Reshaping a minibinder against a Nocardia YbaB/EbfC protein

The surface covered by this binder ran from a short, leucine-bearing strand, through a turn, and onto a helix with both hydrophobic and acidic side chains. It belonged to a YbaB/EbfC family nucleoid-associated protein from Nocardia. All structures and shifts in binding described here were computed, with none measured in the lab.

Target sequence: MSTAMDALEALVWQQLHTVRDLSEQITAIRVREASADGAVIAEVDGNGTLQDLTLSEAILTMSTNEFESAVVTTARRAAHLAIARRGALVTTYLHALTHSESSLDVPADRQGPADQRPTAVMPDQDRKWL

Starting minibinder, 88 residues: MDLSFLKRYGYNLARMRVGKGELDSERFKRLKEMFPEFAEKVEEDLEEEDDDYESLIIIVEIGDNIYRAFDVRSKNGRAVEVRSEILQ

This is the structural model for those sequences.
């Protein structure tokens, strides 16, 4: 096997390690947000999916409408932050990938189209709070 | 298990409001089929109360076939009790 093929193989293994690290970091994203009074705590993952809900006895001062609003608002805020954190990790990864694969003098801090996530809208539209 | 018979917020949070008059509803019967011990507690508690009591049931899928369920009981639109348990 030629020396050029050995170098290509090493580059491929380096890229696989970088992708694995990003995947682990995305999988580890957890965002916890609390309502203003602390009565509701929502925990979401890097996809913005609710992973847990914690309710305190403070909910016993609320109307059911106030309570539902607190749940929806808190979960929505947590999802926004989690998705933003995932986006920051992906941007960091793309900068690292560009730096290691190619020494081109390219503005690597933007890697997508100019349009910033027009399809972040949830695919099913029966969701009442998103 | 599929919770599509419940009202949903996103993909893993389901909710249902149940008063005494809804204990015979198809939705509550399906809940009882899925989680008989939890639903029986809800039913027993509502049967002991006046008709102005209501349970707001919230179920969160926290793992593969693992759920955290809440029974938030209200009277006259205001929460008076909350209970939770893990369902599998």
């Amino acid at each position: 096997m030629s020396t050029a093929m050995d170098a290509l193989e090493a580059l491929v293994w380096q890229q696989l390690h970088t992708v694995r690290d990003l995947s682990e970091q995305i999988t580890a994203i957890r965002v916890r947000e609390a309502s203003a009074d602390g009565a509701v705590i929502a925990e979401v993952d890097g996809n913005g999916t609710l992973q847990d809900l914690t309710l305190s006895e403070a909910i016993l001062t609320m109307s059911t409408n106030e309570f539902e609003s607190a749940v929806v608002t808190t979960a929505r805020r947590a999802a926004h932050l989690a998705i933003a954190r995932r986006g920051a990790l992906v941007t960091t990864y793309l900068h690292a990938l560009t730096h290691s694969e190619s020494s081109l003098d390219v503005p690597a801090d933007r890697q997508g189209p100019a349009d910033q996530r027009p399809t972040a809208v949830m695919p099913d539209q029966d969701r009442k709070w998103l | 298990m599929d919770l599509s018979f419940l009202k949903r917020y996103g993909y893993n949070l389901a909710r249902m409001r149940v008063g005494k008059g809804e204990l015979d509803s198809e939705r509550f019967k399906r809940l009882k089929e899925m989680f008989p011990e939890f639903a029986e507690k809800v039913e027993e508690d509502l049967e002991e109360e006046d008709d102005d009591y209501e349970s707001l049931i919230i179920i969160v899928e926290i793992g593969d076939n693992i759920y955290r369920a809440f029974d938030v009981r209200s009277k006259n639109g205001r929460a008076v009790e909350v209970r939770s348990e893990i369902l599998q």

The binder faced the target with its strands and loops, covering Leu50, Leu53, Leu55, Ile59 and Phe67 and forming salt bridges to Asp52 and Glu68. Each mutant was made from the best design so far and compared with it.

1. Glu61Asp/Phe70Gln was less likely to bind than the start, by the model, and could not be placed reliably on the target. Binder Phe70 had rested on target Leu53 and Leu55, while Glu61 only grazed the surface. Putting a polar amide against two leucines was probably the costlier change, though neither was tested alone.

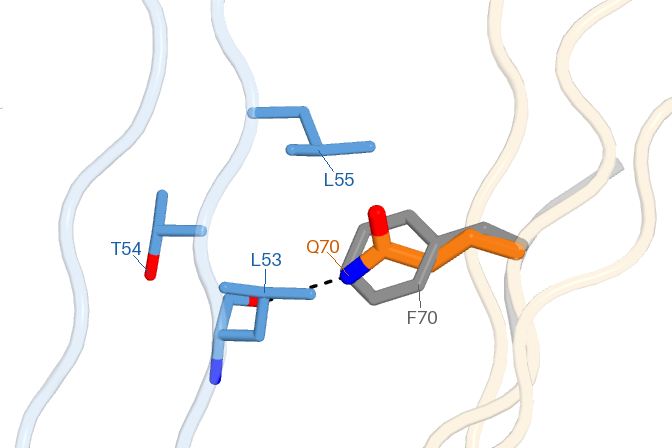
Phe70Gln, with the old side chain in gray, the new one in orange, and target Leu53, Thr54 and Leu55 in blue. The close-ups each come from a single predicted structure, whose polar contacts are dashed; a bond that most other predictions lack is treated as absent in the text.

2. Asn12Ile/Glu61Pro was inferior by the score, with no dependable pose. Binder Asn12 had touched target Thr49 and Leu50 and hydrogen-bonded to the Leu50 backbone. An isoleucine side chain cannot make that bond, and proline, lacking a backbone NH, may also have disturbed the binder's third strand.

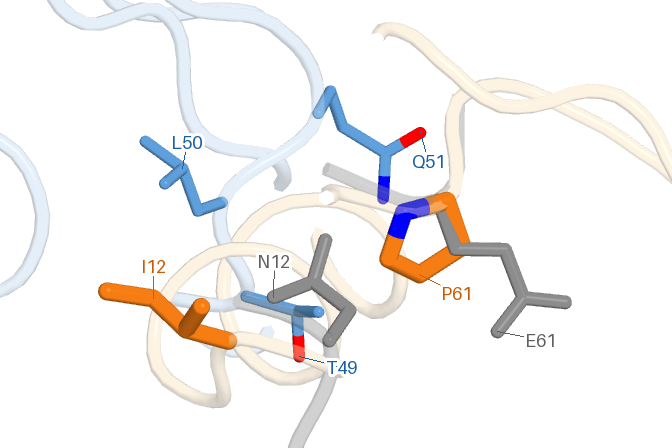
Asn12Ile/Glu61Pro, laid onto the earlier pose beside target Thr49, Leu50 and Gln51.

3. Ala79Tyr/Val82Ile scored about level with the start and was not kept. Binder Tyr79 spread onto target Ser63, Thr64 and Phe67, and Ile82 reached target Leu55 and Glu57. However, hydrogen bonds to the target backbone at Thr61 and Met62 disappeared, as did a salt bridge to Glu68, perhaps cancelling the extra packing.

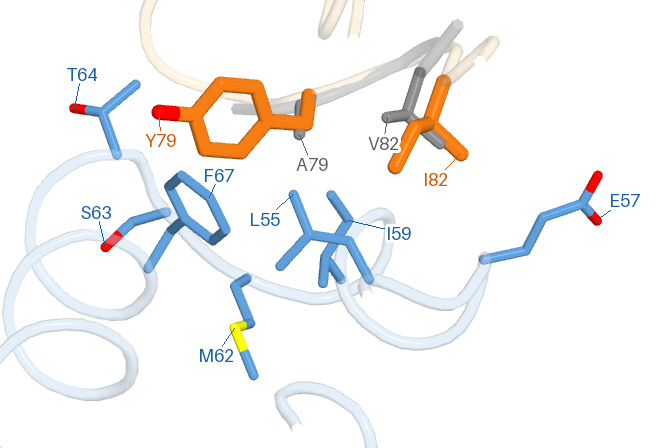
Ala79Tyr/Val82Ile with target Leu55, Glu57, Ile59, Ser63, Thr64 and Phe67.

4. With Arg17Asn/Ile62Asn, the model judged binding less likely and settled on no clear arrangement. Binder Arg17 had paired with target Glu68, and Ile62 had lain against target Asp52. Short, neutral asparagine offered neither arginine's charge nor isoleucine's nonpolar surface, and either loss could have mattered.

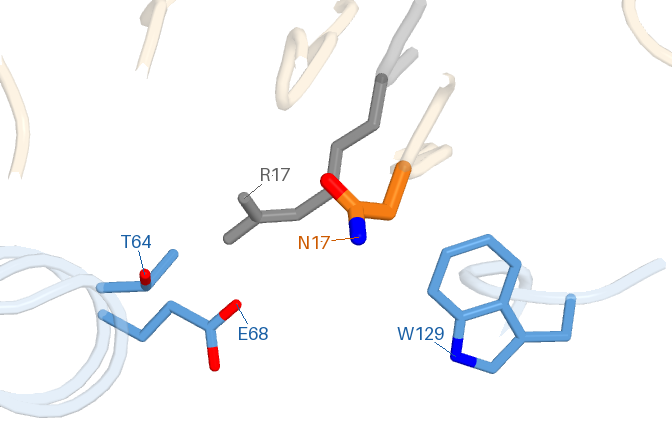
Arg17Asn with target Thr64, Glu68 and Trp129.

5. Asn12Phe/Arg78Lys came out inferior by the score, its placement uncertain. Both original residues had hydrogen-bonded to the target backbone, Asn12 at Leu50 and Arg78 at Thr61. Lysine remained charged and able to donate a bond, so the bulky, nonpolar phenylalanine seemed the likelier cause.

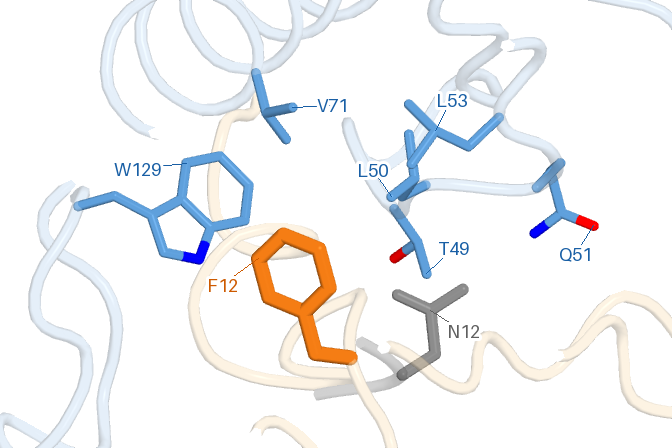
Asn12Phe, superimposed on the earlier pose near target Thr49, Leu50 and Gln51.

6. Tyr9Arg/Tyr11Phe lowered the modelled likelihood of binding and gave no trustworthy pose. Binder Tyr9 had leaned on target Val72, while Tyr11 had no lasting contact with the target. Those few contacts did not explain the drop.

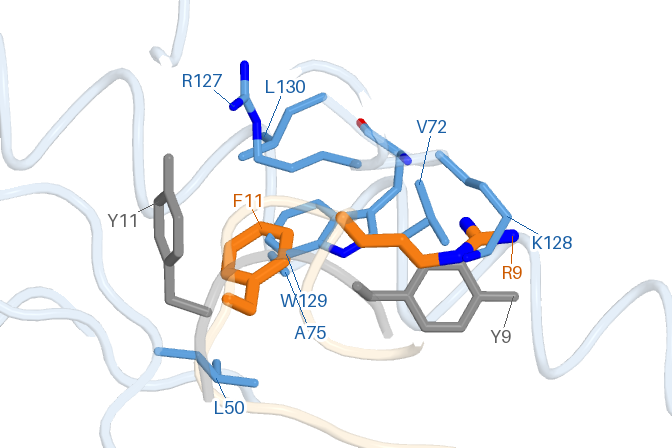
Tyr9Arg/Tyr11Phe, laid onto the earlier pose with target Leu50, Val72, Ala75 and Trp129.

7. Tyr11Pro/Val60Tyr was superior by the score and became the best design so far. Binder Tyr60 kept valine's contacts with target Leu50 and Leu53, reached Asp52, and hydrogen-bonded to the Leu53 backbone. Its ring and hydroxyl plausibly suited a strand offering both leucines and an accessible backbone. Binder Pro11 now touched target Thr49 and may have stiffened its own loop, so either change could have helped.

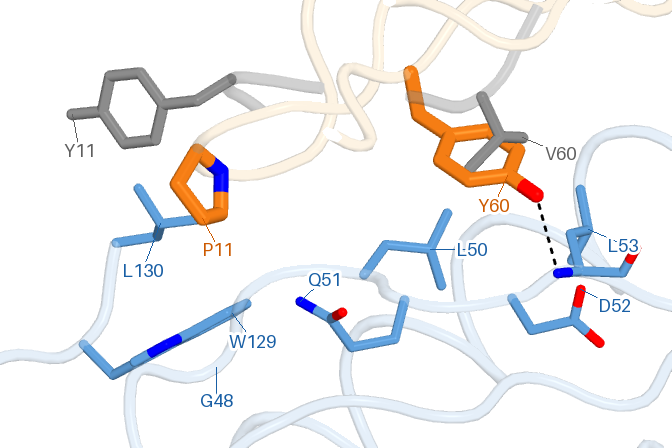
Tyr11Pro/Val60Tyr with target Gly48, Leu50, Asp52 and Leu53.

8. Ile62Leu/Phe70Tyr was less likely to bind than mutant 7, by the model. Binder Tyr70 still covered target Leu53 and Leu55 and added a hydrogen bond to the Leu53 backbone, while Leu62 merely brushed target Gln51. The contacts gave no clear reason for the decline.

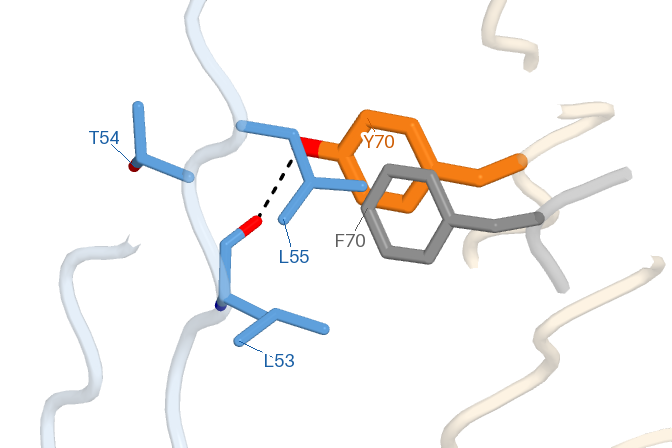
Phe70Tyr beside target Leu53, Thr54 and Leu55.

9. Leu13Val/Ser74Tyr proved inferior by the score. Binder Val13 still touched target Leu50, Tyr74 settled against target Ser63 and Thr64, and Arg78 gained a salt bridge to target Glu66. Binder Arg15, however, lost its packing and salt bridge with target Glu68. That loss, or a poorer fit of valine, may have outweighed the gains.

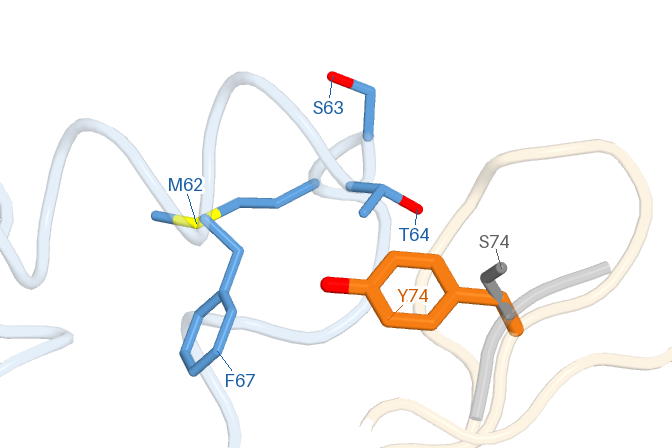
Ser74Tyr with target Met62, Ser63, Thr64 and Phe67.

10. Asn12Ser/Arg17Gln was far less likely to bind, by the model, and had no reliable pose. In mutant 7, binder Arg17 had lain along target Thr64, hydrogen-bonded to Asn65 and paired with Glu68. Glutamine removed the charge, while serine was perhaps too short to reproduce Asn12's bond to target Leu50.

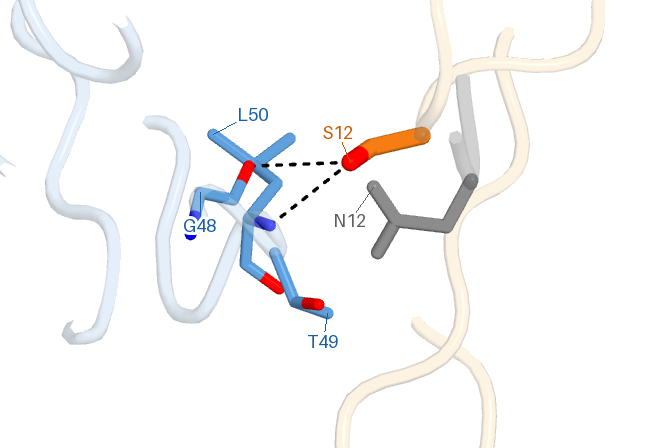
Asn12Ser beside target Gly48, Thr49 and Leu50.

11. For Tyr9Arg/Asn12His, the score was far inferior and the pose unresolved. Binder Tyr9 had touched target Val72 and hydrogen-bonded to Glu68. Histidine can form hydrogen bonds, but its ring may not have fitted where Asn12 met the target backbone. The two effects could not be separated.

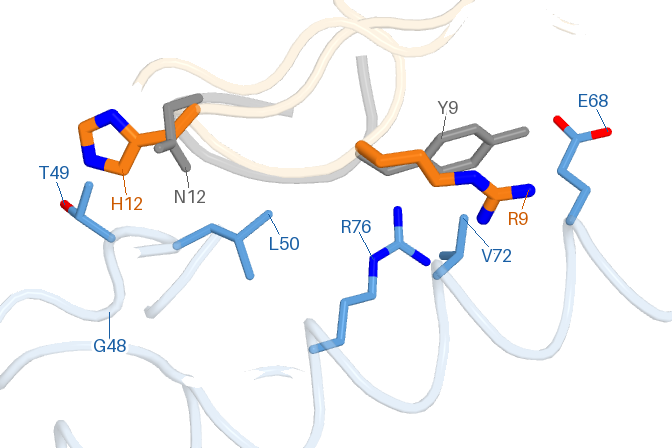
Tyr9Arg/Asn12His, overlaid on the earlier pose with target Thr49, Leu50, Glu68, Val72 and Arg76.

12. Pro11Tyr/Leu13Ile made binding much less likely in the model, which found no convincing placement. Binder Pro11 and Leu13 had sat on target Thr49 and Leu50, respectively. Restoring tyrosine may have loosened the loop, and isoleucine, branching closer to the backbone than leucine, may have met Leu50 less well.

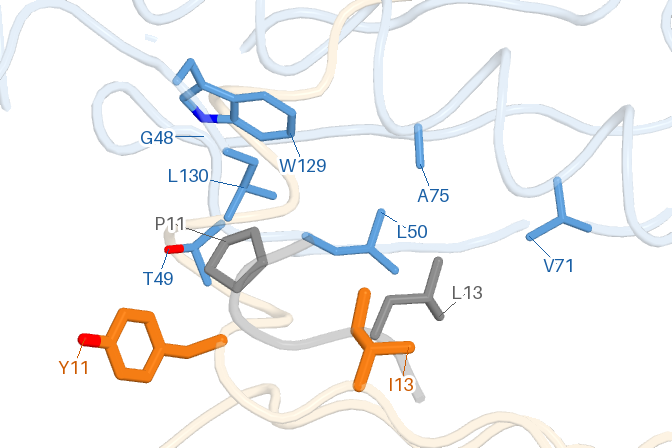
Pro11Tyr/Leu13Ile, laid onto the earlier pose near target Gly48, Thr49, Leu50 and Trp129.

13. Tyr9Arg/Ala79Val was far superior by the score and replaced mutant 7 as the best design so far. Binder Val79 kept alanine's contact with target Leu60 and its backbone bond to Met62, and also reached Ile59. Binder Arg9 still touched target Val72 but sat near the like charge of Arg76, while Pro11 picked up target Ala75. Valine, hydrophobic and well suited to strands, seemed the likelier contributor, although it was not tested alone.

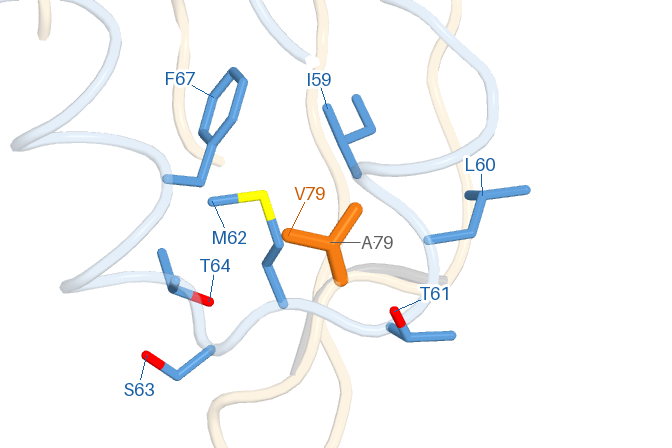
Ala79Val with target Ile59, Leu60, Met62 and Phe67.

14. Arg9Tyr/Arg15Ile was more likely to bind than mutant 13, by the model, and both changes were carried forward. The restored binder Tyr9 lay against target Val72 and Trp129, removing the positive charge near Arg76. Binder Ile15 gave up a salt bridge but still touched target Glu68. Elsewhere, binder Gly10 gained a backbone bond to target Lys128 and Leu56 reached target Thr64, while Pro11 left target Ala75. New packing and reduced repulsion may have more than repaid the lost bridge.

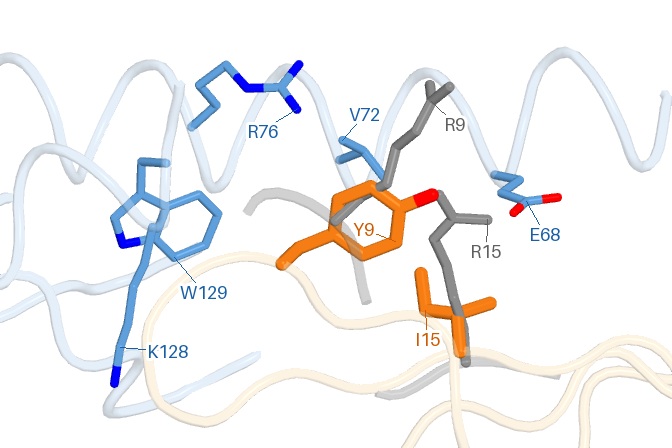
Arg9Tyr/Arg15Ile with target Glu68, Val72, Arg76, Lys128 and Trp129.

15. Gly10Tyr/Leu13Ile was inferior to mutant 14 by the score. Binder Tyr10 traded glycine's bond to target Lys128 for contacts with target Val44, Leu50, Ala75 and Ala79, and the whole binder shifted. Ile13 only skimmed target Leu50, Tyr9 left target Val72, and Pro11 left target Gly48 and Thr49. Making room for the ring may have displaced a loop that already fitted.

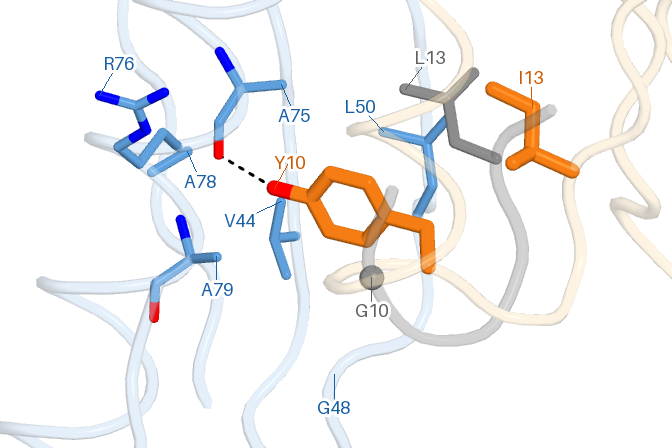
Gly10Tyr/Leu13Ile with target Val44, Leu50, Ala75 and Ala79.

16. The model rated Asn12Tyr/Val79Ile less likely to bind. Binder Ile79 kept valine's contacts and added target Thr64. Tyr12, in contrast, lost the bond to target Leu50 and moved to target Ala79, while its neighbors gave up contacts with target Thr49, Lys128 and Trp129. The losses clustered around binder position 12, suggesting that the trouble lay there.

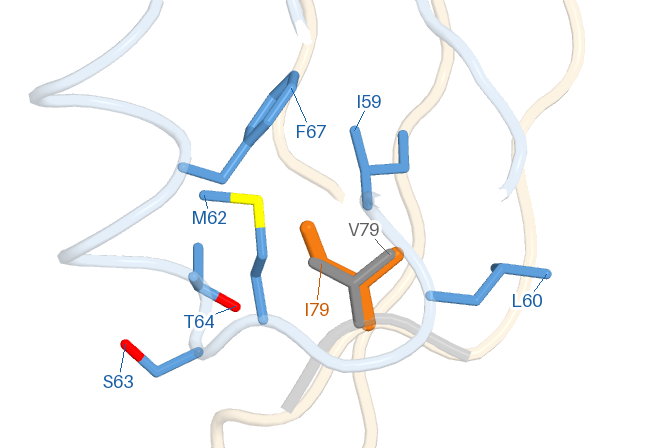
Val79Ile beside target Ile59, Leu60, Met62, Thr64 and Phe67.

17. Val72Ile/Arg78Met left the score essentially unchanged and was not adopted. Binder Ile72 stayed on target Phe67, and Met78 exchanged a hydrogen bond to target Thr61 for packing against Met62 and Ser63. Binder Ile58 gained target Val71 as Val79 lost target Phe67, in what looked like an even trade.

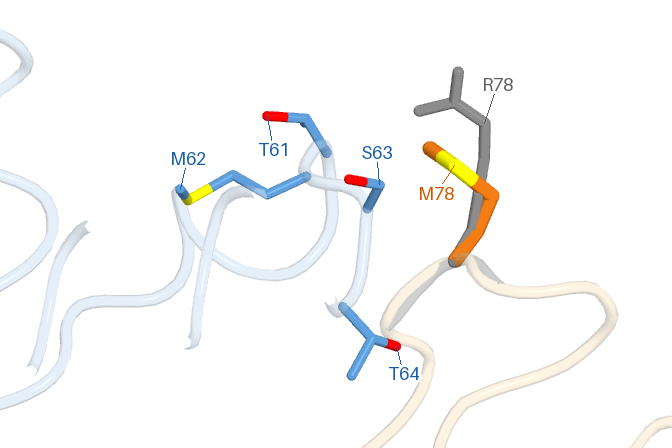
Arg78Met with target Thr61, Met62, Ser63 and Thr64.

18. Phe70Leu/Arg78Val was about as likely to bind as mutant 14, by the model, and was set aside. The smaller binder Leu70 held target Leu55 but lost Leu53, and Val78 touched target Thr61 without arginine's hydrogen bond. A backbone bond from binder Val79 to target Thr61 and a salt bridge from binder Arg68 to target Asp52 may have compensated.

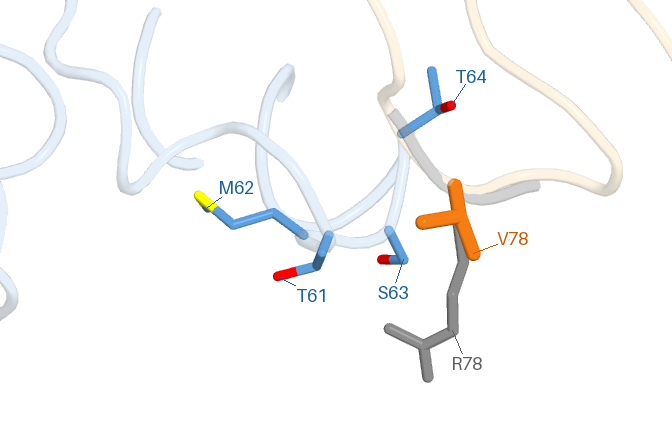
Arg78Val with target Thr61, Met62, Ser63 and Thr64.

The best design overall was mutant 14, which differed from the start by Tyr11Pro/Arg15Ile/Val60Tyr/Ala79Val. It was far superior to the start by the score, and its interface was predicted with confidence.

Final sequence: MDLSFLKRYGPNLAIMRVGKGELDSERFKRLKEMFPEFAEKVEEDLEEEDDDYESLIIIYEIGDNIYRAFDVRSKNGRVVEVRSEILQ

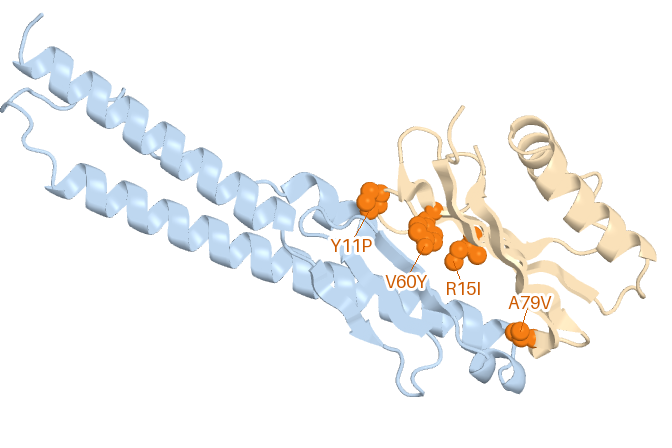
The whole final complex, with the target in pale blue, the binder in pale orange, and side chains that differ from the start as orange spheres.

Against this target, the predictions favored a largely hydrophobic sheet pinned by hydrogen bonds to the target backbone. Because changes came in pairs, the preference at each position remained an inference. Along the target strand, the favored binder had tyrosine at 60, packing and bonding at target Leu53, and a nonpolar residue at 70, either phenylalanine or leucine. At the turn, valine at 79 reached target Ile59 while preserving the backbone bond to Met62. Along the helix, binder Leu56, Ile58 and Val72 covered target Phe67, Tyr9 covered target Val72, and Arg17 supplied a long, positive partner for target Glu68. Binder positions 15 and 78 could do without their charges.

The binder stretch from Gly10 through Pro11 and Asn12 to Leu13 looked the least forgiving, and every mutant that replaced Asn12 fared worse. The predictions favored keeping that stretch intact and avoiding a bulky residue at 10, valine or isoleucine at 13, a neutral amide at 17, and a polar group at 70. Added contacts were often not enough when established ones were lost.